Editing a minibinder against a Rhodobacterales glutathione peroxidase

Our target is a glutathione peroxidase from Rhodobacterales, or possibly one domain of it, with this sequence: MKLKLMAAAVLTGFGAFAAPAARATEAAAPSFTFASIEGGVIDTAAYRGHPVLVVNTASLCGFTPQLEGLQALHKAWGPKGLIVLAVPSDDFKQELESGKEVSEFCTLTYGLTVPMTDITPVLGEGAHPFFKWLKETQGFVPRWNFNKVLLDGEGRVVATWGSMTKPESSAIRAAFEPLLPGA

We start from this 64-residue minibinder: SEDEERFRELFRKHQGPDEDFLDRFLRNGDISEEEEETMDDVYPHMPEEMKRLYDKFKRKFRRR

Here is the predicted structure of the unmutated complex.
Amino acid sequence: MKLKLMAAAVLTGFGAFAAPAARATEAAAPSFTFASIEGGVIDTAAYRGHPVLVVNTASLCGFTPQLEGLQALHKAWGPKGLIVLAVPSDDFKQELESGKEVSEFCTLTYGLTVPMTDITPVLGEGAHPFFKWLKETQGFVPRWNFNKVLLDGEGRVVATWGSMTKPESSAIRAAFEPLLPGA
Amino acid sequence: SEDEERFRELFRKHQGPDEDFLDRFLRNGDISEEEEETMDDVYPHMPEEMKRLYDKFKRKFRRR
Repeated sequence: MKLKLMAAAVLTGFGAFAAPAARATEAAAPSFTFASIEGGVIDTAAYRGHPVLVVNTASLCGFTPQLEGLQALHKAWGPKGLIVLAVPSDDFKQELESGKEVSEFCTLTYGLTVPMTDITPVLGEGAHPFFKWLKETQGFVPRWNFNKVLLDGEGRVVATWGSMTKPESSAIRAAFEPLLPGA
Repeated sequence: SEDEERFRELFRKHQGPDEDFLDRFLRNGDISEEEEETMDDVYPHMPEEMKRLYDKFKRKFRRR
């Protein structure tokens, strides 16, 4: 969704019926559940009202310093309503073998405290439903590790960025800041 | 050039297929300060051949 379309105005014909406006894709976005790397479930329905920055990650990737940026966003903007969700994946073959190893690496090396899923497929027929939904509705498929997807408070896709865009970039901040509760 | 093709191959293999970045970097070094910072962070993780090519192109188009 590139953000371009929300409730399409049904403004043609307000008080007059020139033509109905149709926004066939304005239905509320679905929510998704992930296994948590700590055990249990992460349910994005719990994030309604908050922008969510979803990032597919990998522990052995050259972009791994971006984990510091994710943690920085979480600390600075979490109290203001930003949710940062890390989704580790081995689909680009740069992840550790188990969720336990991933959790230990991220905690010990980067002090990471963002919500984190268990190792999750993000590509192809076996991809998690969230990533299938991104492909079907937005044409978005992560091209590498550390791709970013910003959801608004209703779970709609607002923007995406590739690996070269750091989490703390001005472009990402400009995109989520207006979406914060109370903004 | 052969160096451009080799760098594209190495970059795609190790950092993913970011064609917009590759096209700008290899054409004339036209990358943002943020992109350069990202590459500085990635640099220690590059294979040695990729480091040599990156340094060559960076020197060709920008100081240091």

The site on the target brings together several stretches of chain. One carries Gly62, Phe63 and Pro65, where a loop runs into a helix. Another is a loop bearing Ser163, Met164, Thr165, Lys166 and Ser169, and Gln94 and Trp144 lie on further loops.

The starting binder meets this surface mostly with its third helix. Its Glu35, Thr38 and Met39 gather around the target's Met164, joined by Phe21 from the second helix, while its Glu37 and Asp41 form salt bridges with the target's Lys166. The binder's Gln15, Thr38 and Val42 lie against the target's Phe63.

All the structures and binding effects here are predicted by a model, and none has been measured at the bench. Each variant is made from the running best and compared with it.

We begin with E34A and D41E, both in the third helix, and the variant ranks far lower. The binder's Glu34 had rested on the target's Ser169 and hydrogen-bonded to the backbone of Ser170 beside it, while Asp41 had met the target's Pro65 and Lys166. Now the model cannot place the binder reliably. Alanine cannot make that hydrogen bond, and glutamate carries its charge farther out, so either edit could be responsible.

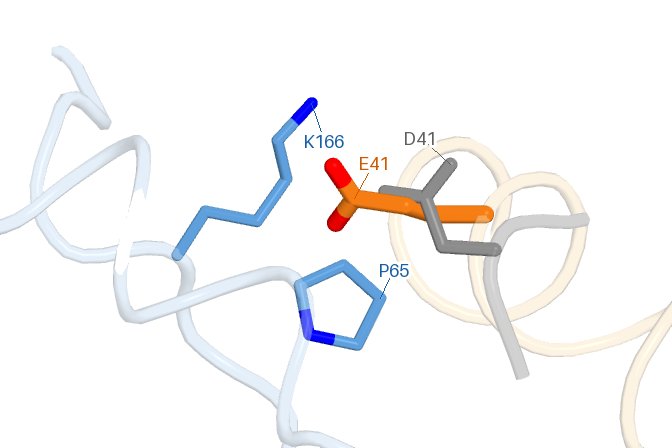
The D41E edit beside the target's Pro65 and Lys166, with the old side chain in gray, the new one in orange and target residues in blue. These views use one predicted model apiece and draw its polar contacts as dashes; only those that persist from model to model count as bonds in the text.

Next come V42P and H45Y, which leave the design far less likely to bind, by the model. In the starting binder, Val42 touches the target's Phe63 and His45 touches its Gly62. The variant has no dependable bound arrangement. Proline lacks the amide hydrogen that a helix uses, making it a reasonable suspect, but we cannot separate its effect from that of the larger tyrosine.

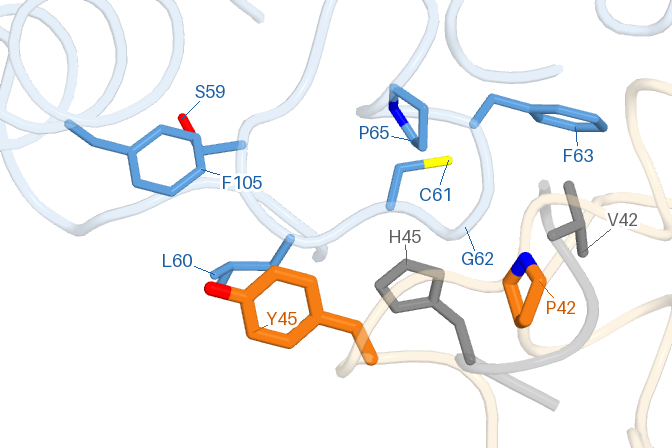
The V42P and H45Y edits, with target residues including Gly62, Phe63 and Pro65.

With G16M, in the loop after the binder's first helix, predicted affinity is much lower. Gly16 only grazed the target's Trp144, and the new complex is too uncertain for us to read its contacts. Perhaps the loop, with the neighbors it has here, cannot settle a long side chain against the target.

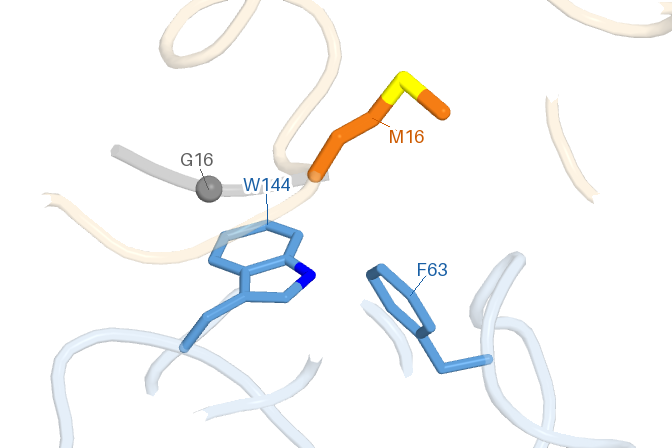
The G16M edit near the target's Phe63 and Trp144.

One position earlier, Q15E ranks about the same. The binder's glutamate lies against the target's Phe63 as the glutamine did, and a backbone hydrogen bond to the target's Trp144 appears. The two side chains have nearly the same shape, which may be why the exchange matters so little. We keep the starting design.

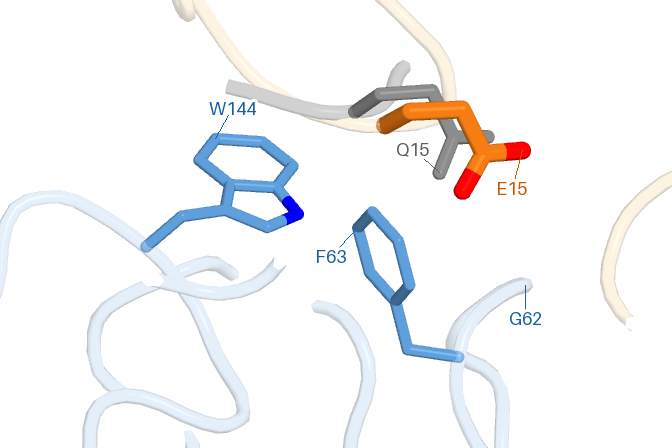
The Q15E edit with the target's Gly62, Phe63 and Trp144.

Then D41S leaves predicted affinity essentially unchanged. Serine keeps the contact with the target's Pro65 but gives up the salt bridge to its Lys166, and the binder's Val42 now reaches the target's Gly62. That salt bridge seems dispensable here, possibly because the binder's Glu37 pairs with the same lysine. The edit is not carried forward.

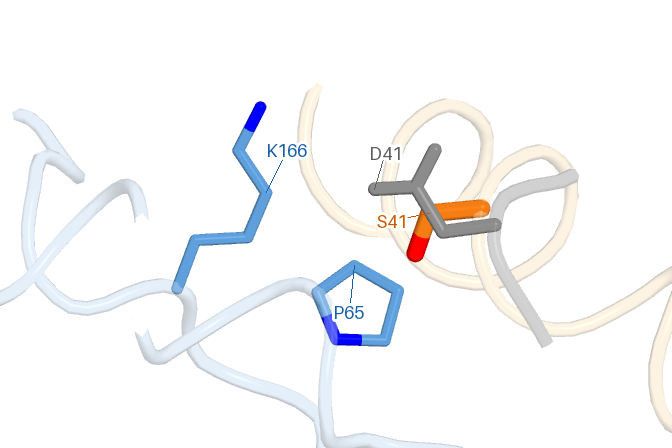
The D41S edit next to the target's Pro65 and Lys166.

Now we take Q15Y with V42T, and the modelled interaction gets much stronger. Where glutamine met only the target's Phe63, Tyr15 covers Gly62 as well and has a backbone hydrogen bond to Trp144. The binder's position 42 shifts from the target's Phe63 to its Gly62 and Pro65. The first helix also engages more widely: Phe11 reaches the target's Met164, Lys13 makes a backbone hydrogen bond to its Gln94, and His14 pairs backbone to backbone with its Gly62. Meanwhile the binder's Glu34 leaves the target's Ser169 and Ser170, and Asp41 leaves its Pro65.

A flat ring plausibly suits the surface offered by a glycine and a phenylalanine, although the credit belongs to the two edits jointly. Both go into the running best.

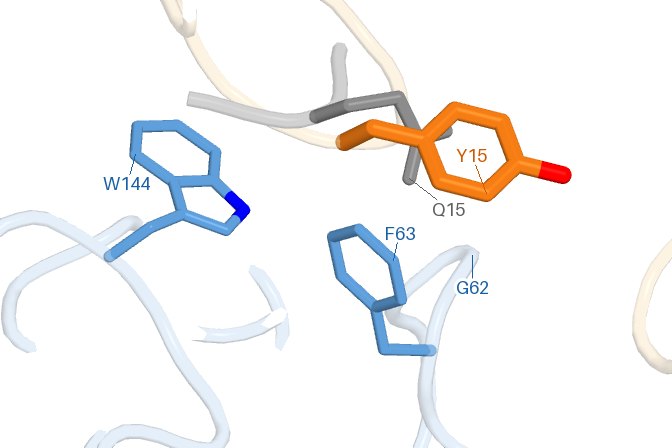
The Q15Y edit with the target's Gly62, Phe63 and Trp144.

On this background, G16P is computed to be strongly unfavorable. Glycine had only brushed the target's Trp144, and with proline the model finds no convincing placement for the binder. Proline restricts the backbone severely, so it may deny this loop a shape it needs.

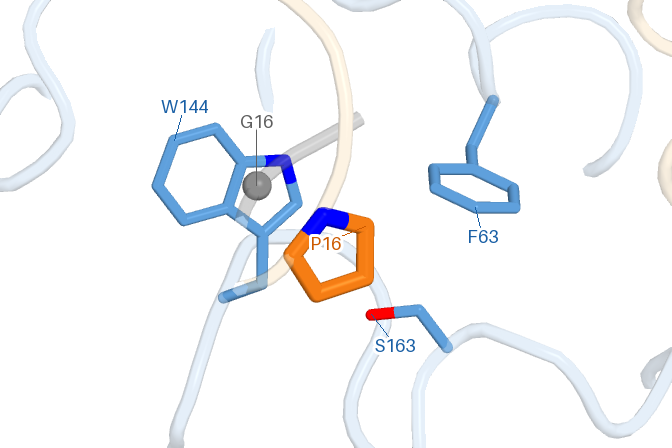
The G16P edit near the target's Phe63, Trp144 and Ser163.

Back in the third helix, the variant with E35L and E37D ranks lower. Leu35 touches the target's Met164 just as glutamate did. Asp37, however, scarcely reaches the target's Lys166, where glutamate had made a salt bridge, and the binder's Phe11 comes away from Met164. The shorter acid may be part of the cost, though the leucine could contribute too.

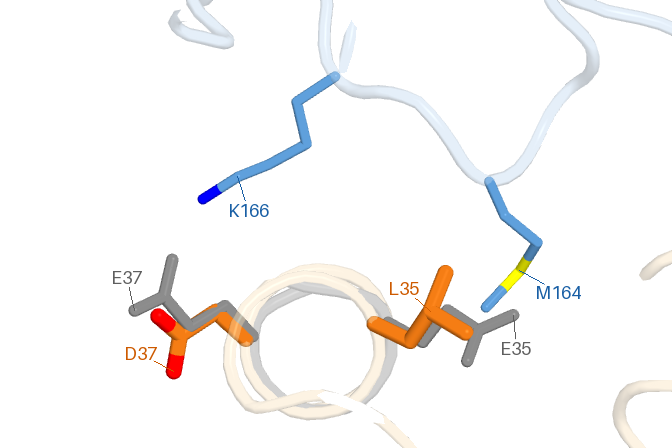
The E35L and E37D edits beside the target's Met164 and Lys166.

G16M now comes up again, this time alongside Tyr15 and Thr42, and predicted affinity is higher. In place of glycine's glancing contact, Met16 nestles among the target's Phe63, Trp144, Ser163 and Met164. A flexible, nonpolar side chain seems well matched to that largely hydrophobic patch. The binder's Tyr15 adds a backbone hydrogen bond to the target's Gln94, and Glu34 gains a hydrogen bond to its Thr165. In exchange, the binder's Phe11, Glu37 and Thr42 lose their hold on the target's Met164, Lys166 and Gly62, respectively.

Met16 joins the running best. Notice that this same edit ranked far lower in the starting design. Presumably the changes at 15 and 42 have positioned the loop so that methionine can fit.

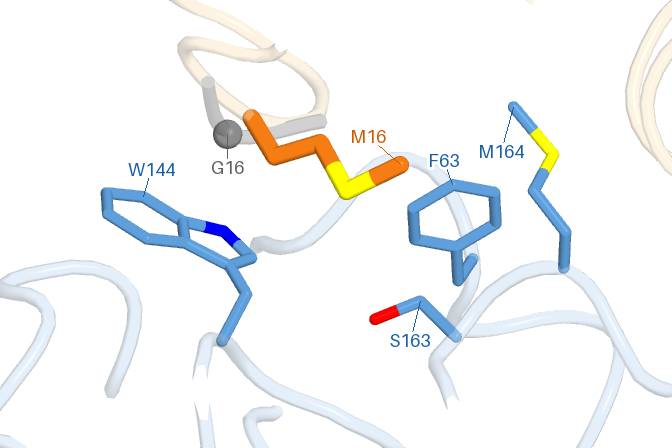
The G16M edit among the target's Phe63, Trp144, Ser163 and Met164.

With E35D and E37L, the modelled interaction gets much weaker. Position 35 still touches the target's Met164, and position 37 hardly meets its Lys166 either before or after. The binder's Thr38 gains contact with that lysine, while Glu34 loses both its packing and its hydrogen bond with the target's Thr165. That loss may matter, as may aspartate's poorer fit to a helix, but the contacts at the edited positions do not explain so large a drop.

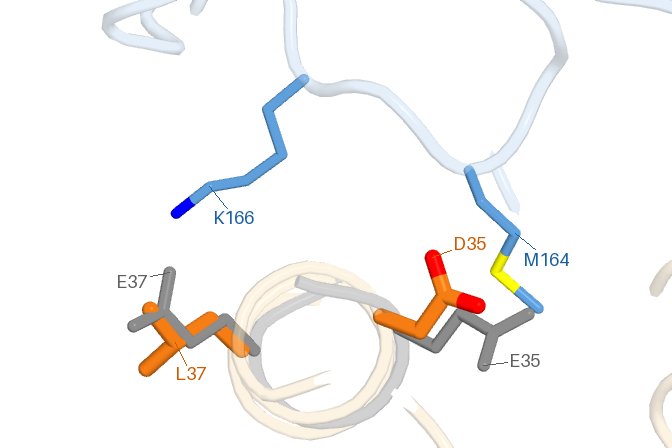
The E35D and E37L edits beside the target's Met164 and Lys166.

The single edit T38I makes the design far less likely to bind, by the model. Thr38 sat against the target's Phe63 and Met164 and hydrogen-bonded to the Met164 backbone. Isoleucine touches both, along with the target's Gln66 and Lys166, but has no hydroxyl for that bond. Although the binder's Glu37 regains its salt bridge, Met16 withdraws from the target's Ser163 and Met164, and Glu34 loses its bond to the target's Thr165. Extra bulk appears to be a poor substitute for a small, well-placed polar group.

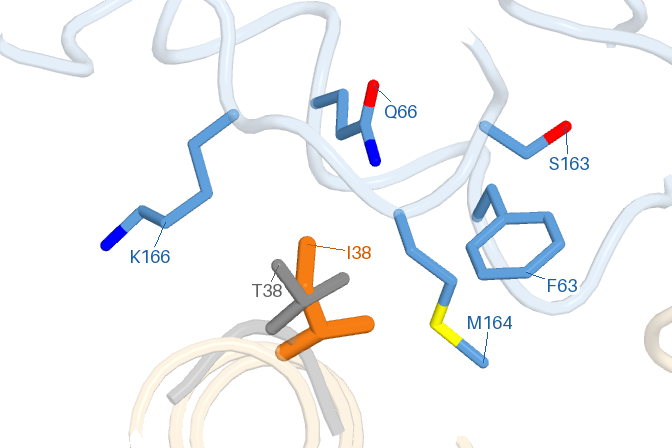
The T38I edit with the target's Phe63, Gln66, Ser163, Met164 and Lys166.

A helical turn away, E34W is computed to be unfavorable. Glutamate lay against the target's Met164 and Thr165 and hydrogen-bonded to the threonine, whereas tryptophan keeps only the methionine contact. The likely lesson is that this spot suits a hydrogen-bond acceptor better than a large ring.

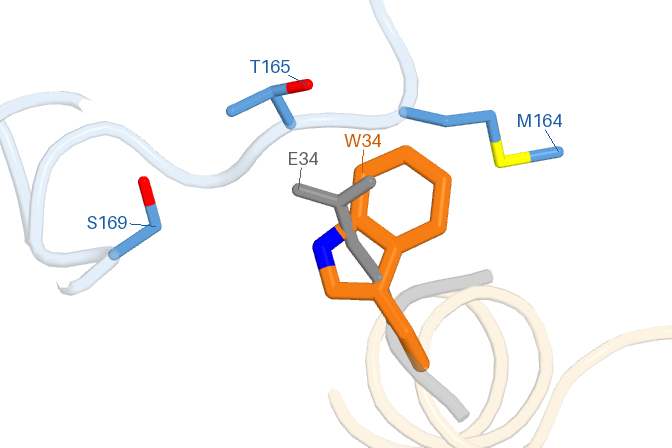
The E34W edit near the target's Met164, Thr165 and Ser169.

Combining M16G with H45F gives a variant that ranks lower. Glycine gives up methionine's packing and is left skimming the target's Trp144, while Phe45 rests on the target's Pro65 as histidine did. The binder's Phe11 and Glu37 recover their earlier contacts, but the hydrogen bonds from Tyr15 and Glu34 to the target's Gln94 and Thr165 disappear. This largely reverses what we saw on adding methionine, so its removal probably contributes, and the share due to Phe45 is unknown.

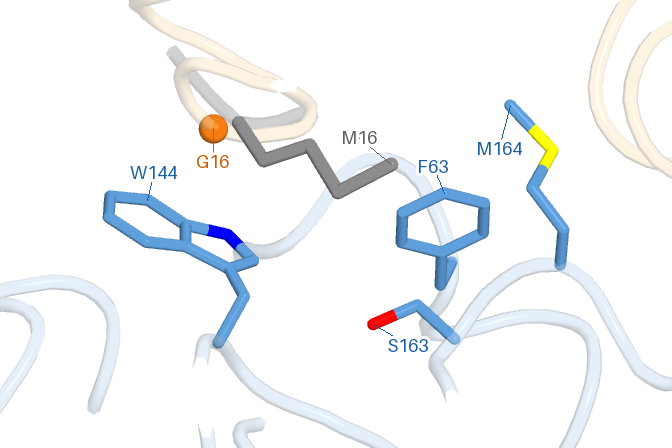
The M16G edit among the target's Phe63, Trp144, Ser163 and Met164.

In the first helix we try F11Y with Y15F, and predicted affinity is lower. Position 11 stays at the fringe, faintly touching the target's Met164 and now its Phe63. Phe15 retains tyrosine's packing and backbone hydrogen bonds. The visible loss is next door, where the binder's Met16 slips off the target's Ser163 and Met164. Adding one hydroxyl or removing the other may nudge the loop, and we cannot tell which.

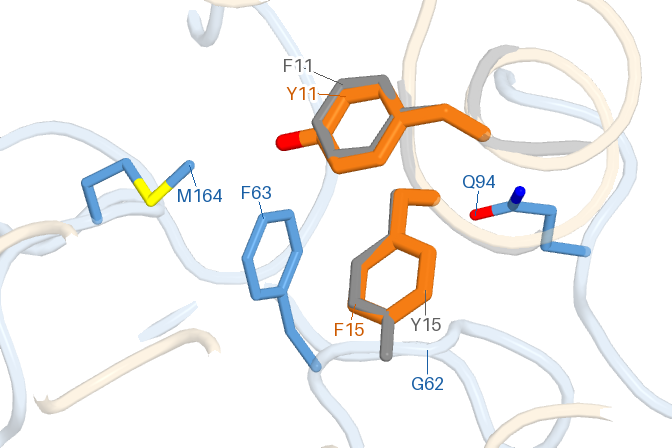
The F11Y and Y15F edits with the target's Gly62, Phe63, Gln94 and Met164.

With P17N, the modelled interaction gets weaker. The binder's Pro17 lay against the target's Trp144, which asparagine hardly reaches. Met16 also loses the target's Met164, though Glu37 again pairs with its Lys166. Proline rings often sit well on aromatic faces, and this one may also steady the neighboring methionine.

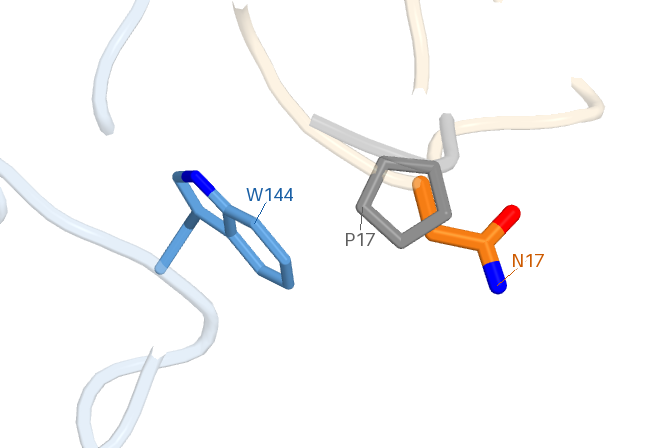
The P17N edit beside the target's Trp144.

The pair T42V and H45F ranks far lower. Val42 meets the target's Phe63 and Pro65 as threonine did, and Phe45 keeps histidine's contact with Pro65. The only loss is the backbone hydrogen bond between the binder's Tyr15 and the target's Gln94, so the contacts leave the size of the drop unexplained. Both edits remove polar groups, which may matter at either position.

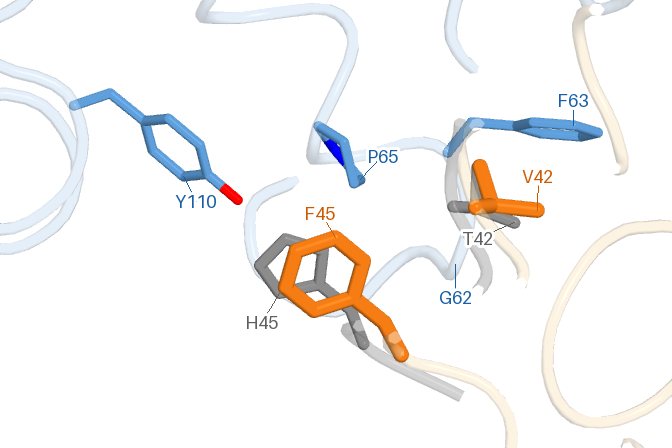
The T42V and H45F edits with the target's Gly62, Phe63, Pro65 and Tyr110.

The best design overall therefore carries Q15Y, G16M and V42T. It ranks far higher than the start, and its interface is predicted with confidence.

Here is its sequence: SEDEERFRELFRKHYMPDEDFLDRFLRNGDISEEEEETMDDTYPHMPEEMKRLYDKFKRKFRRR

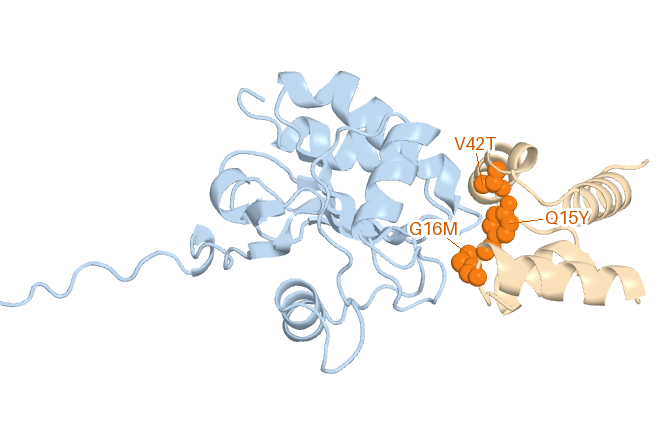
The whole final complex, with the target in pale blue, the binder in pale orange and the side chains changed by Q15Y, G16M and V42T as orange spheres.

So what does this target want from a binder? The predictions favor a tyrosine at binder position 15 over the target's Gly62 and Phe63, a methionine at 16 reaching between its Phe63, Trp144 and Met164, and a proline at 17 against its Trp144. Backbone hydrogen bonds from binder positions 13 to 15 accompany this packing. The methionine is favored only in the background that already has Tyr15 and Thr42.

Along the third helix, the predictions favor side chains that can both pack and hydrogen-bond: glutamate at 34 for the target's Thr165, and threonine at 38 for the backbone of its Met164. The binder's Phe21, Glu35 and Met39 complete the surround of that methionine. Threonine at 42, histidine at 45 and the glutamates at 35 and 37 are worth keeping, though the evidence comes from paired edits, while the salt bridge from Asp41 looked dispensable in the starting design. The modelled results argue against proline at 16, probably against proline within the third helix, and against trading that helix's polar side chains for more hydrophobic ones, even when the replacement touches more of the target.